# Designing a minibinder against TssE

How does a small helical protein cover greasy side chains when charged ones sit right beside them? That is the problem at this site on TssE, a baseplate subunit of the type VI secretion system in Gammaproteobacteria. One loop presents valine, leucine and isoleucine, followed immediately by two acids.

Here is the target: MKERLLKRFSRWEEASHAAFEESDSNALMESIRDDLEKIYNTKRGTVLIDEDFGLPDFSYMLNGYSAPDVGLILQQLLLQTKKYEPRLDTLQVKYIEQNKFPGKLQFQLSARIKIIERELPFNVNAFLSDDGSVSLTAY

And here is our 66-residue starting binder: SRRRRATEEDIEIYRSLAHLNYYPDYVSDRALRKFIRYLRRLVEEGNPVAEEVLRKVEDYARRRAQ

This is the structural model for those sequences.
Amino acid sequence: MKERLLKRFSRWEEASHAAFEESDSNALMESIRDDLEKIYNTKRGTVLIDEDFGLPDFSYMLNGYSAPDVGLILQQLLLQTKKYEPRLDTLQVKYIEQNKFPGKLQFQLSARIKIIERELPFNVNAFLSDDGSVSLTAY
Amino acid sequence: SRRRRATEEDIEIYRSLAHLNYYPDYVSDRALRKFIRYLRRLVEEGNPVAEEVLRKVEDYARRRAQ
Repeated sequence: MKERLLKRFSRWEEASHAAFEESDSNALMESIRDDLEKIYNTKRGTVLIDEDFGLPDFSYMLNGYSAPDVGLILQQLLLQTKKYEPRLDTLQVKYIEQNKFPGKLQFQLSARIKIIERELPFNVNAFLSDDGSVSLTAY
Repeated sequence: SRRRRATEEDIEIYRSLAHLNYYPDYVSDRALRKFIRYLRRLVEEGNPVAEEVLRKVEDYARRRAQ
């Protein structure tokens, strides 16, 4: 685990201080996406050393008996991302009501990745499944 | 010794260690001390996962305090 933390910070620092190339852009985007998937797939309360980390269990909303409270989900995606992913700025989250993926809720996240003299777009769809899992795909 | 089946508690302990390694700046001194106290209780109860993790967390806490 210490090795993963060092790898994450080393790659971020290198991208921030060196001339930026397109392949470094893809690695940075993938790193952020992987970190967000970790956050969104961690149930709040299961990290004993940081009780604020992760999403509440939304599975009770996805049972099909009532409309989900998408505003609550939006709020939690915003709060968790702003707190635990400092590389992103100007984060916006939008619920997509008419998606092509039955049994899933779709949220579009758009933001800017801050690096030394550039800003890069960060655009992912977050698909919340009825088993509580979240998958991220670029758009 | 006998193979021990992993418990939900063991998973949560490892998850907290991983979090400390990955997000150390988000872990307050109070949260760190609370986690150490919790691990010590589990060590007293004979949890080998807590024993392993406690050694690592105490070493980290000592270095951080200096």

On the binder's first helix, E12, R15, S16, H19 and L20 meet the target loop running from T46 to F53, while the binder's Y22, Y23 and Y26 reach neighbouring helices. Its second helix brings K34, F35 and Y38 to the same loop. All the structures and outcomes we will see are computed, and none has been confirmed by experiment. Every mutant is a variant of the running best binder.

1. We begin with S16N and H19F, which rank far lower than the start. S16 hydrogen-bonds to the backbone of target L48 and I49, while H19 lies against target V47, I49 and F53 and hydrogen-bonds to D50. Phenylalanine cannot make that last bond, a possible cause, but the mutant has no reliable placement to inspect.

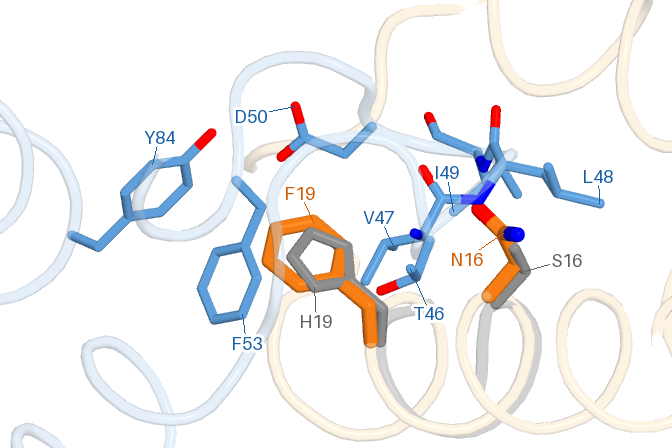
H19F and S16N on the earlier pose near target I49 and D50, with old side chains gray, new ones orange and target residues blue. Here and below, any dashes link polar atoms that lie close in one sampled model; only those that persist from model to model count as bonds in the text.

2. L32V with K34Q gives a large predicted loss. On the second helix, L32 only grazes target I49, whereas K34 forms a salt bridge with target E51. Removing that charge may hurt, as may altered packing within the binder; the modelled complex is too uncertain to say.

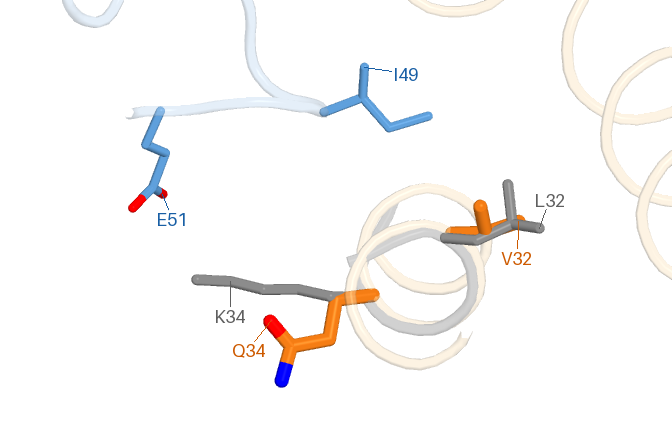
K34Q and L32V on the earlier pose, beside target I49 and E51.

3. Y22K with A31G ranks higher and becomes the running best. The tyrosine's hydrogen bond to target D35 gives way to a salt bridge, while position 31 still just brushes target I49. Charge pairing plausibly helps, although the glycine arrives with it and the binder shifts, loosening contacts with target T46 and K83.

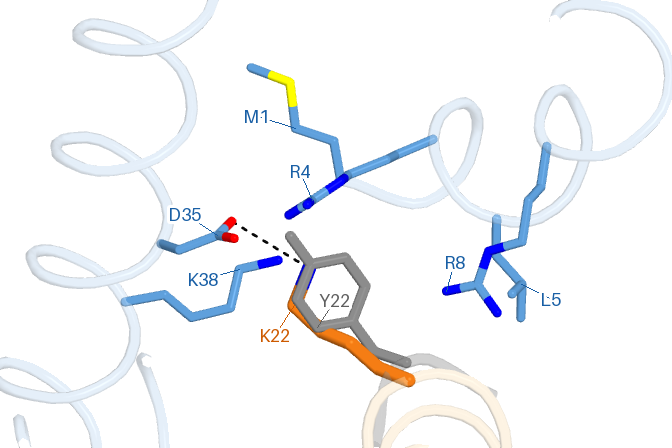
Y22K with target D35, K38 and nearby residues.

4. R15S and L20K rank far lower. R15 bonds to the backbone of target T46 and rests on V47, but serine finds no lasting partner. Lysine, meanwhile, nearly loses the contact L20 makes with target I49. Either mutation could undermine the first helix's hold on the loop.

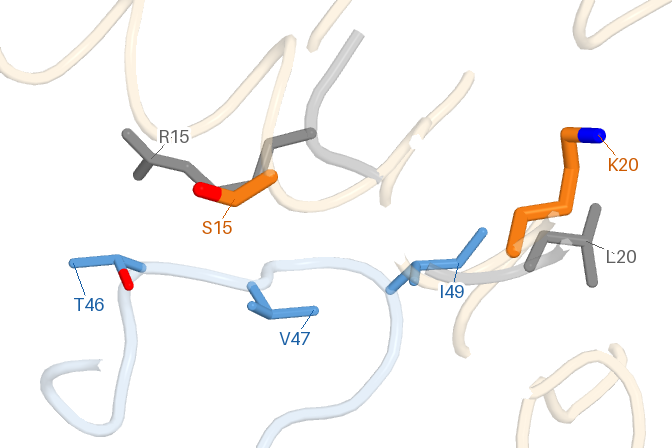
R15S and L20K near target T46, V47 and I49.

5. For G31D with L32N, we get a predicted loss. Both positions start at the fringe of target I49, where N32 remains. D31 gains a hydrogen bond to the backbone of target E51, but sits near the negative charges of both D50 and E51, and repulsion may outweigh that bond.

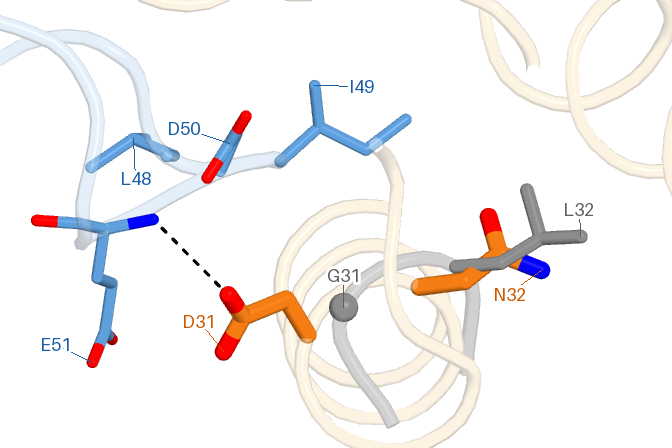
G31D and L32N beside target L48, I49, D50 and E51.

6. K22R with K34E brings a large predicted loss. Arginine preserves the salt bridge to target D35, but position 34 leaves target L48 and E51, and the binder docks differently. I suspect the charge reversal, which in the old pose would set acid against acid.

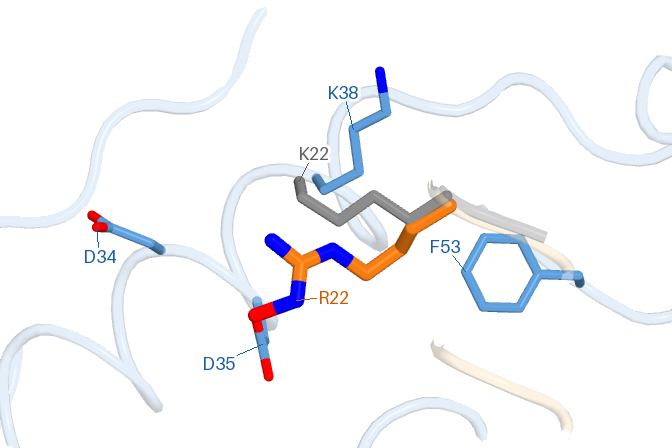
K22R near target D35, K38 and F53, with the old binder laid onto the new pose.

7. Y23V and K34I rank far lower. Y23 lies against target F53 and Y84, and K34 touches target L48 while pairing with E51. The mutant cannot be placed with confidence, so we can only infer that the missing ring, the missing charge or both matter.

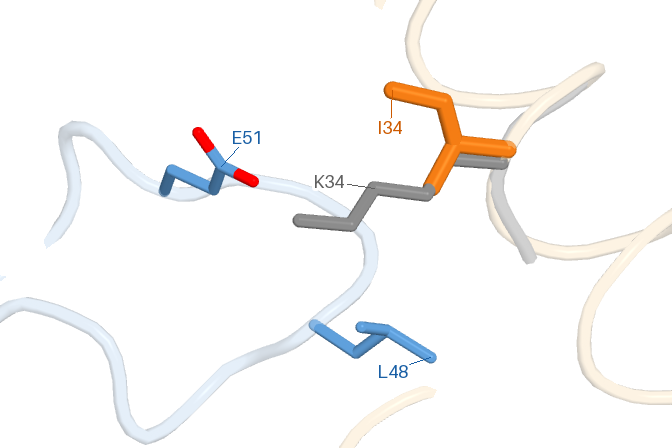
K34I on the earlier pose, near target L48 and E51.

8. Y26M with F35R produces a large predicted loss. These aromatic residues rest on target Y84 and I49, respectively. Arginine seems a poor partner for isoleucine, but two rings disappear together, and no dependable pose emerges.

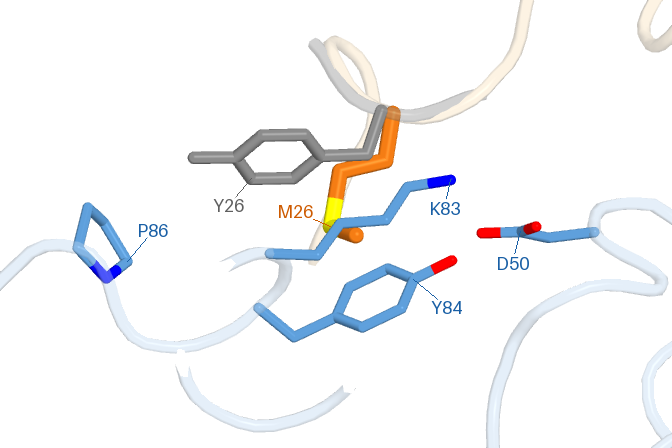
Y26M on the earlier pose, near target K83, Y84 and P86.

9. N21W with K34Q ranks lower. Position 21 makes no steady contact before or after. Q34 hydrogen-bonds to target E51 and the backbone of L48, but the salt bridge is gone, suggesting that neutral bonds do not fully replace it.

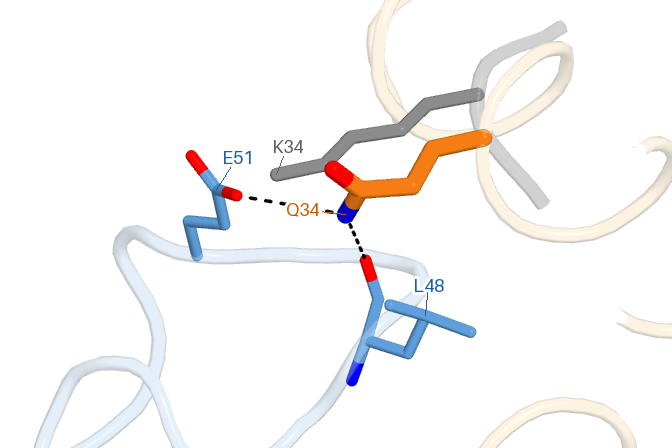
K34Q beside target L48 and E51.

10. With K34I and F35L, the predicted loss is large. We remove the charge facing target E51 and the ring against target I49. The resulting pose is uncertain, but greasy side chains alone appear insufficient for this mixed surface.

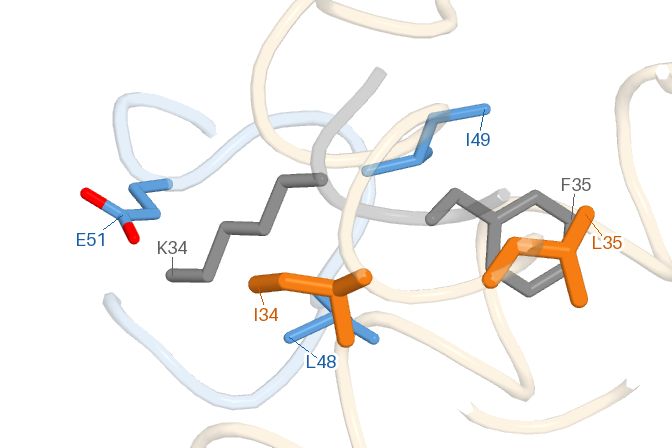
K34I and F35L on the earlier pose, by target L48, I49 and E51.

11. T7R with D25G leaves the ranking about level, so we keep neither. Both positions lack steady target contacts before and after. The binder shifts, gaining contacts with target L5 and W12 while losing some at L48 and E51, perhaps an even trade.

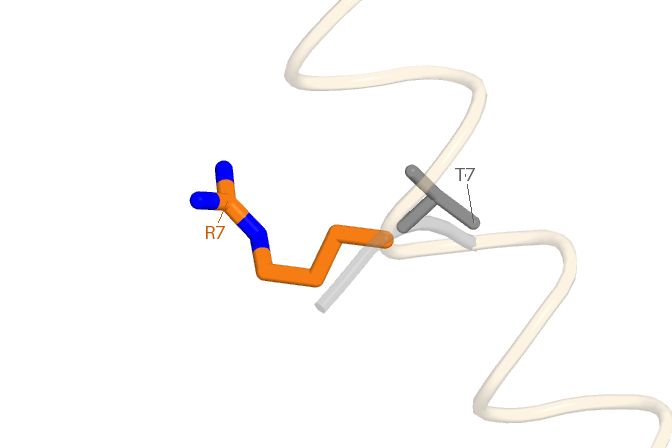
T7R, with the old binder laid onto the new pose and no target residue close enough to draw.

12. L17Y with P24G gives a predicted gain, and both carry forward. Neither position holds the target, before or after. Elsewhere, F35 gains contact with target L48, while S16 loses its bond there and K34 its packing against target E51. These contacts do not explain the gain; replacing proline might let the first helix settle differently.

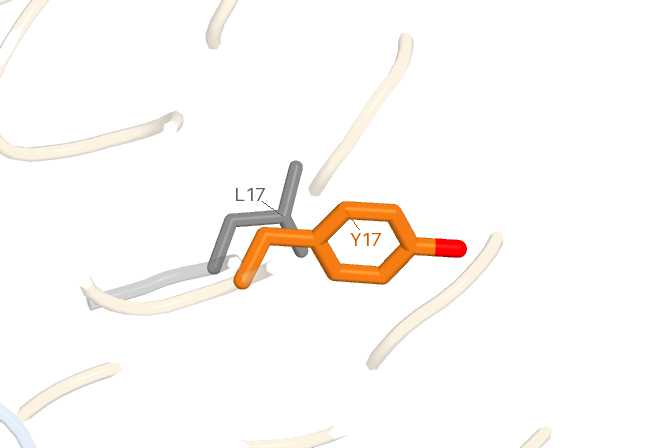
L17Y, with no target residue close enough to draw.

13. Y26W and F35L rank far lower. Tryptophan exchanges target Y84 for K83 and P86, and leucine keeps target I49 but gives up L48. The binder moves, and its E12, R15 and S16 also lose loop contacts. Side-chain shape seems to matter at one or both mutated positions.

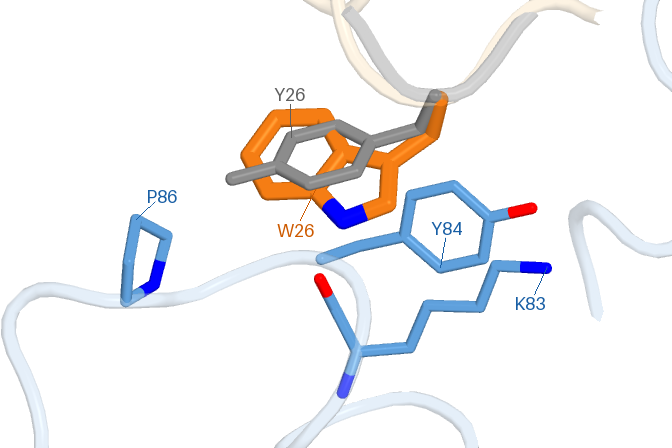
Y26W near target K83, Y84 and P86, with the old binder laid onto the new pose.

14. S16N with K34R ranks higher, giving us a new running best. Where serine bonds to the backbone of target I49, asparagine reaches that of L48 too. Arginine retains the bridge to target E51 and adds its own bond to the L48 backbone. These bonds may outweigh the packing that binder E12 and R15 lose. Recall that our first mutant also contains S16N, which now casts suspicion on H19F.

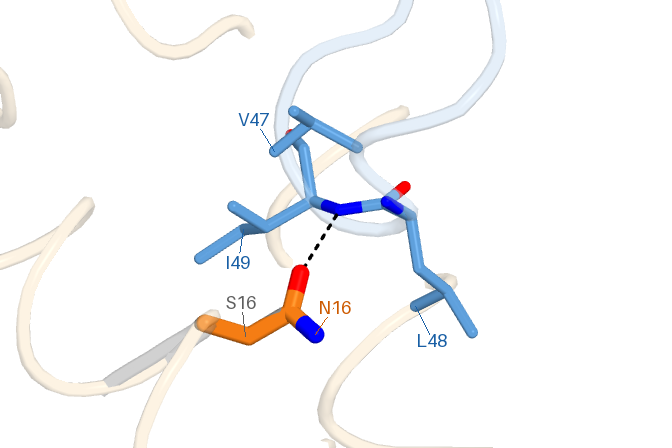
S16N near target V47, L48 and I49, with the old binder laid onto the new pose.

15. L20R with R64H yields a large predicted loss. L20 covers target I49, whereas R64, on the third helix, has no steady partner. Charge at a greasy contact is the likelier cause, though we have no trustworthy pose.

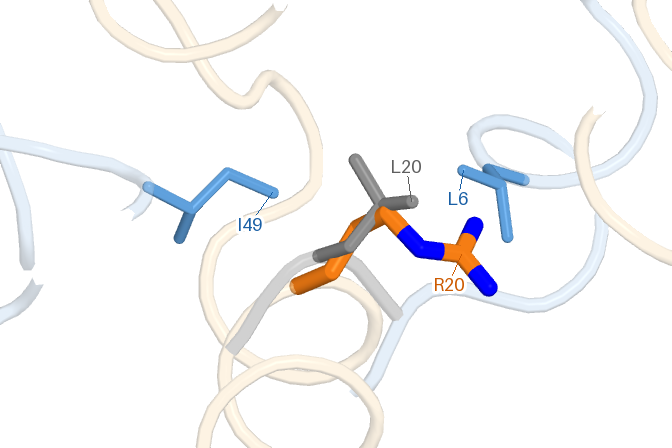
L20R on the earlier pose, near target L6 and I49.

16. R30F and Q66F rank about the same, and the running best stands. Position 30 gives up a salt bridge with target E51, and position 66 remains free of the target. That bridge may be dispensable, or offset by a new contact between binder Y17 and target L5.

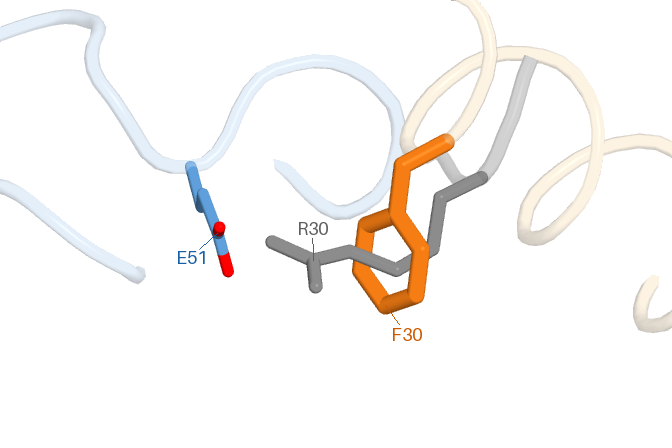
R30F beside target E51.

17. H19E with R34K ranks far lower. H19 bonds to target D50, and R34 to target L48 and E51. No convincing pose results, but lysine serves at 34 in earlier running bests, so glutamate beside D50 is the stronger suspect.

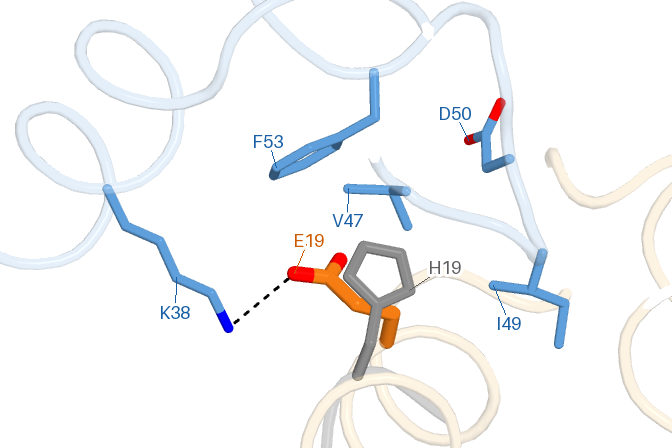
H19E among target V47, I49, D50 and F53.

18. From E12V and L20H comes a large predicted loss. E12 only skims target T46 and L48, and valine makes no steady contact. Histidine still meets target I49, but in a different binding arrangement, perhaps because a polar ring suits that spot less than leucine.

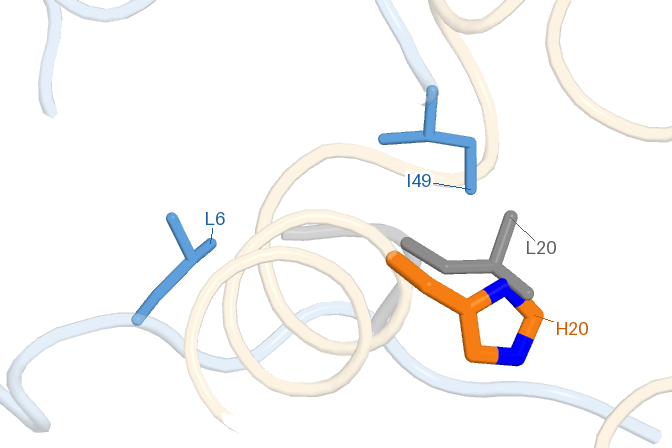
L20H near target L6 and I49.

19. N21H with F35H ranks lower. Position 21 gains contact with target W12 and E13. H35 keeps target I49, but as the binder shifts, both it and binder Y38 leave target L48. Uncovering that leucine may cost more than the new contacts return.

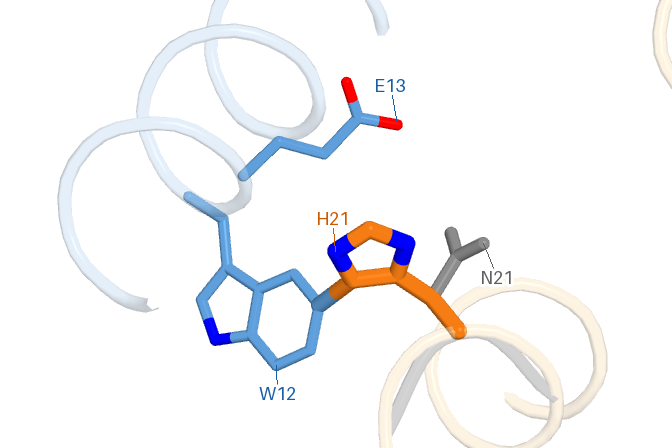
N21H near target W12 and E13, with the old binder laid onto the new pose.

Our best design carries S16N, L17Y, Y22K, P24G, A31G and K34R. It ranks far higher than the start, and its interface is confidently predicted.

Here is its sequence: SRRRRATEEDIEIYRNYAHLNKYGDYVSDRGLRRFIRYLRRLVEEGNPVAEEVLRKVEDYARRRAQ

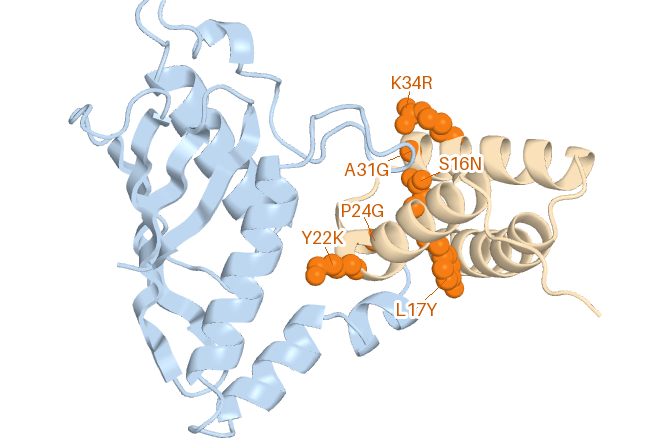
The final complex, with the target pale blue, the binder pale orange and side chains that differ from the start as orange spheres.

So what does TssE want? Because mutations come in pairs, each preference is an inference. The predictions favor hydrophobic cover for target L48 and I49, supplied by binder L20, V27, F35 and Y38, and tyrosines at binder 23 and 26 around target Y84. They favor histidine at 19, which both touches the greasy loop and bonds to target D50, and asparagine at 16 to engage the loop's backbone. They also favor positive charge facing the acids: lysine at 22 for target D35, and arginine at 34 for target E51.

What they discourage is charged or polar replacements at binder 20 and 35, acids at 19, 31 and 34, and giving up the charge at 34 or the phenyl ring at 35.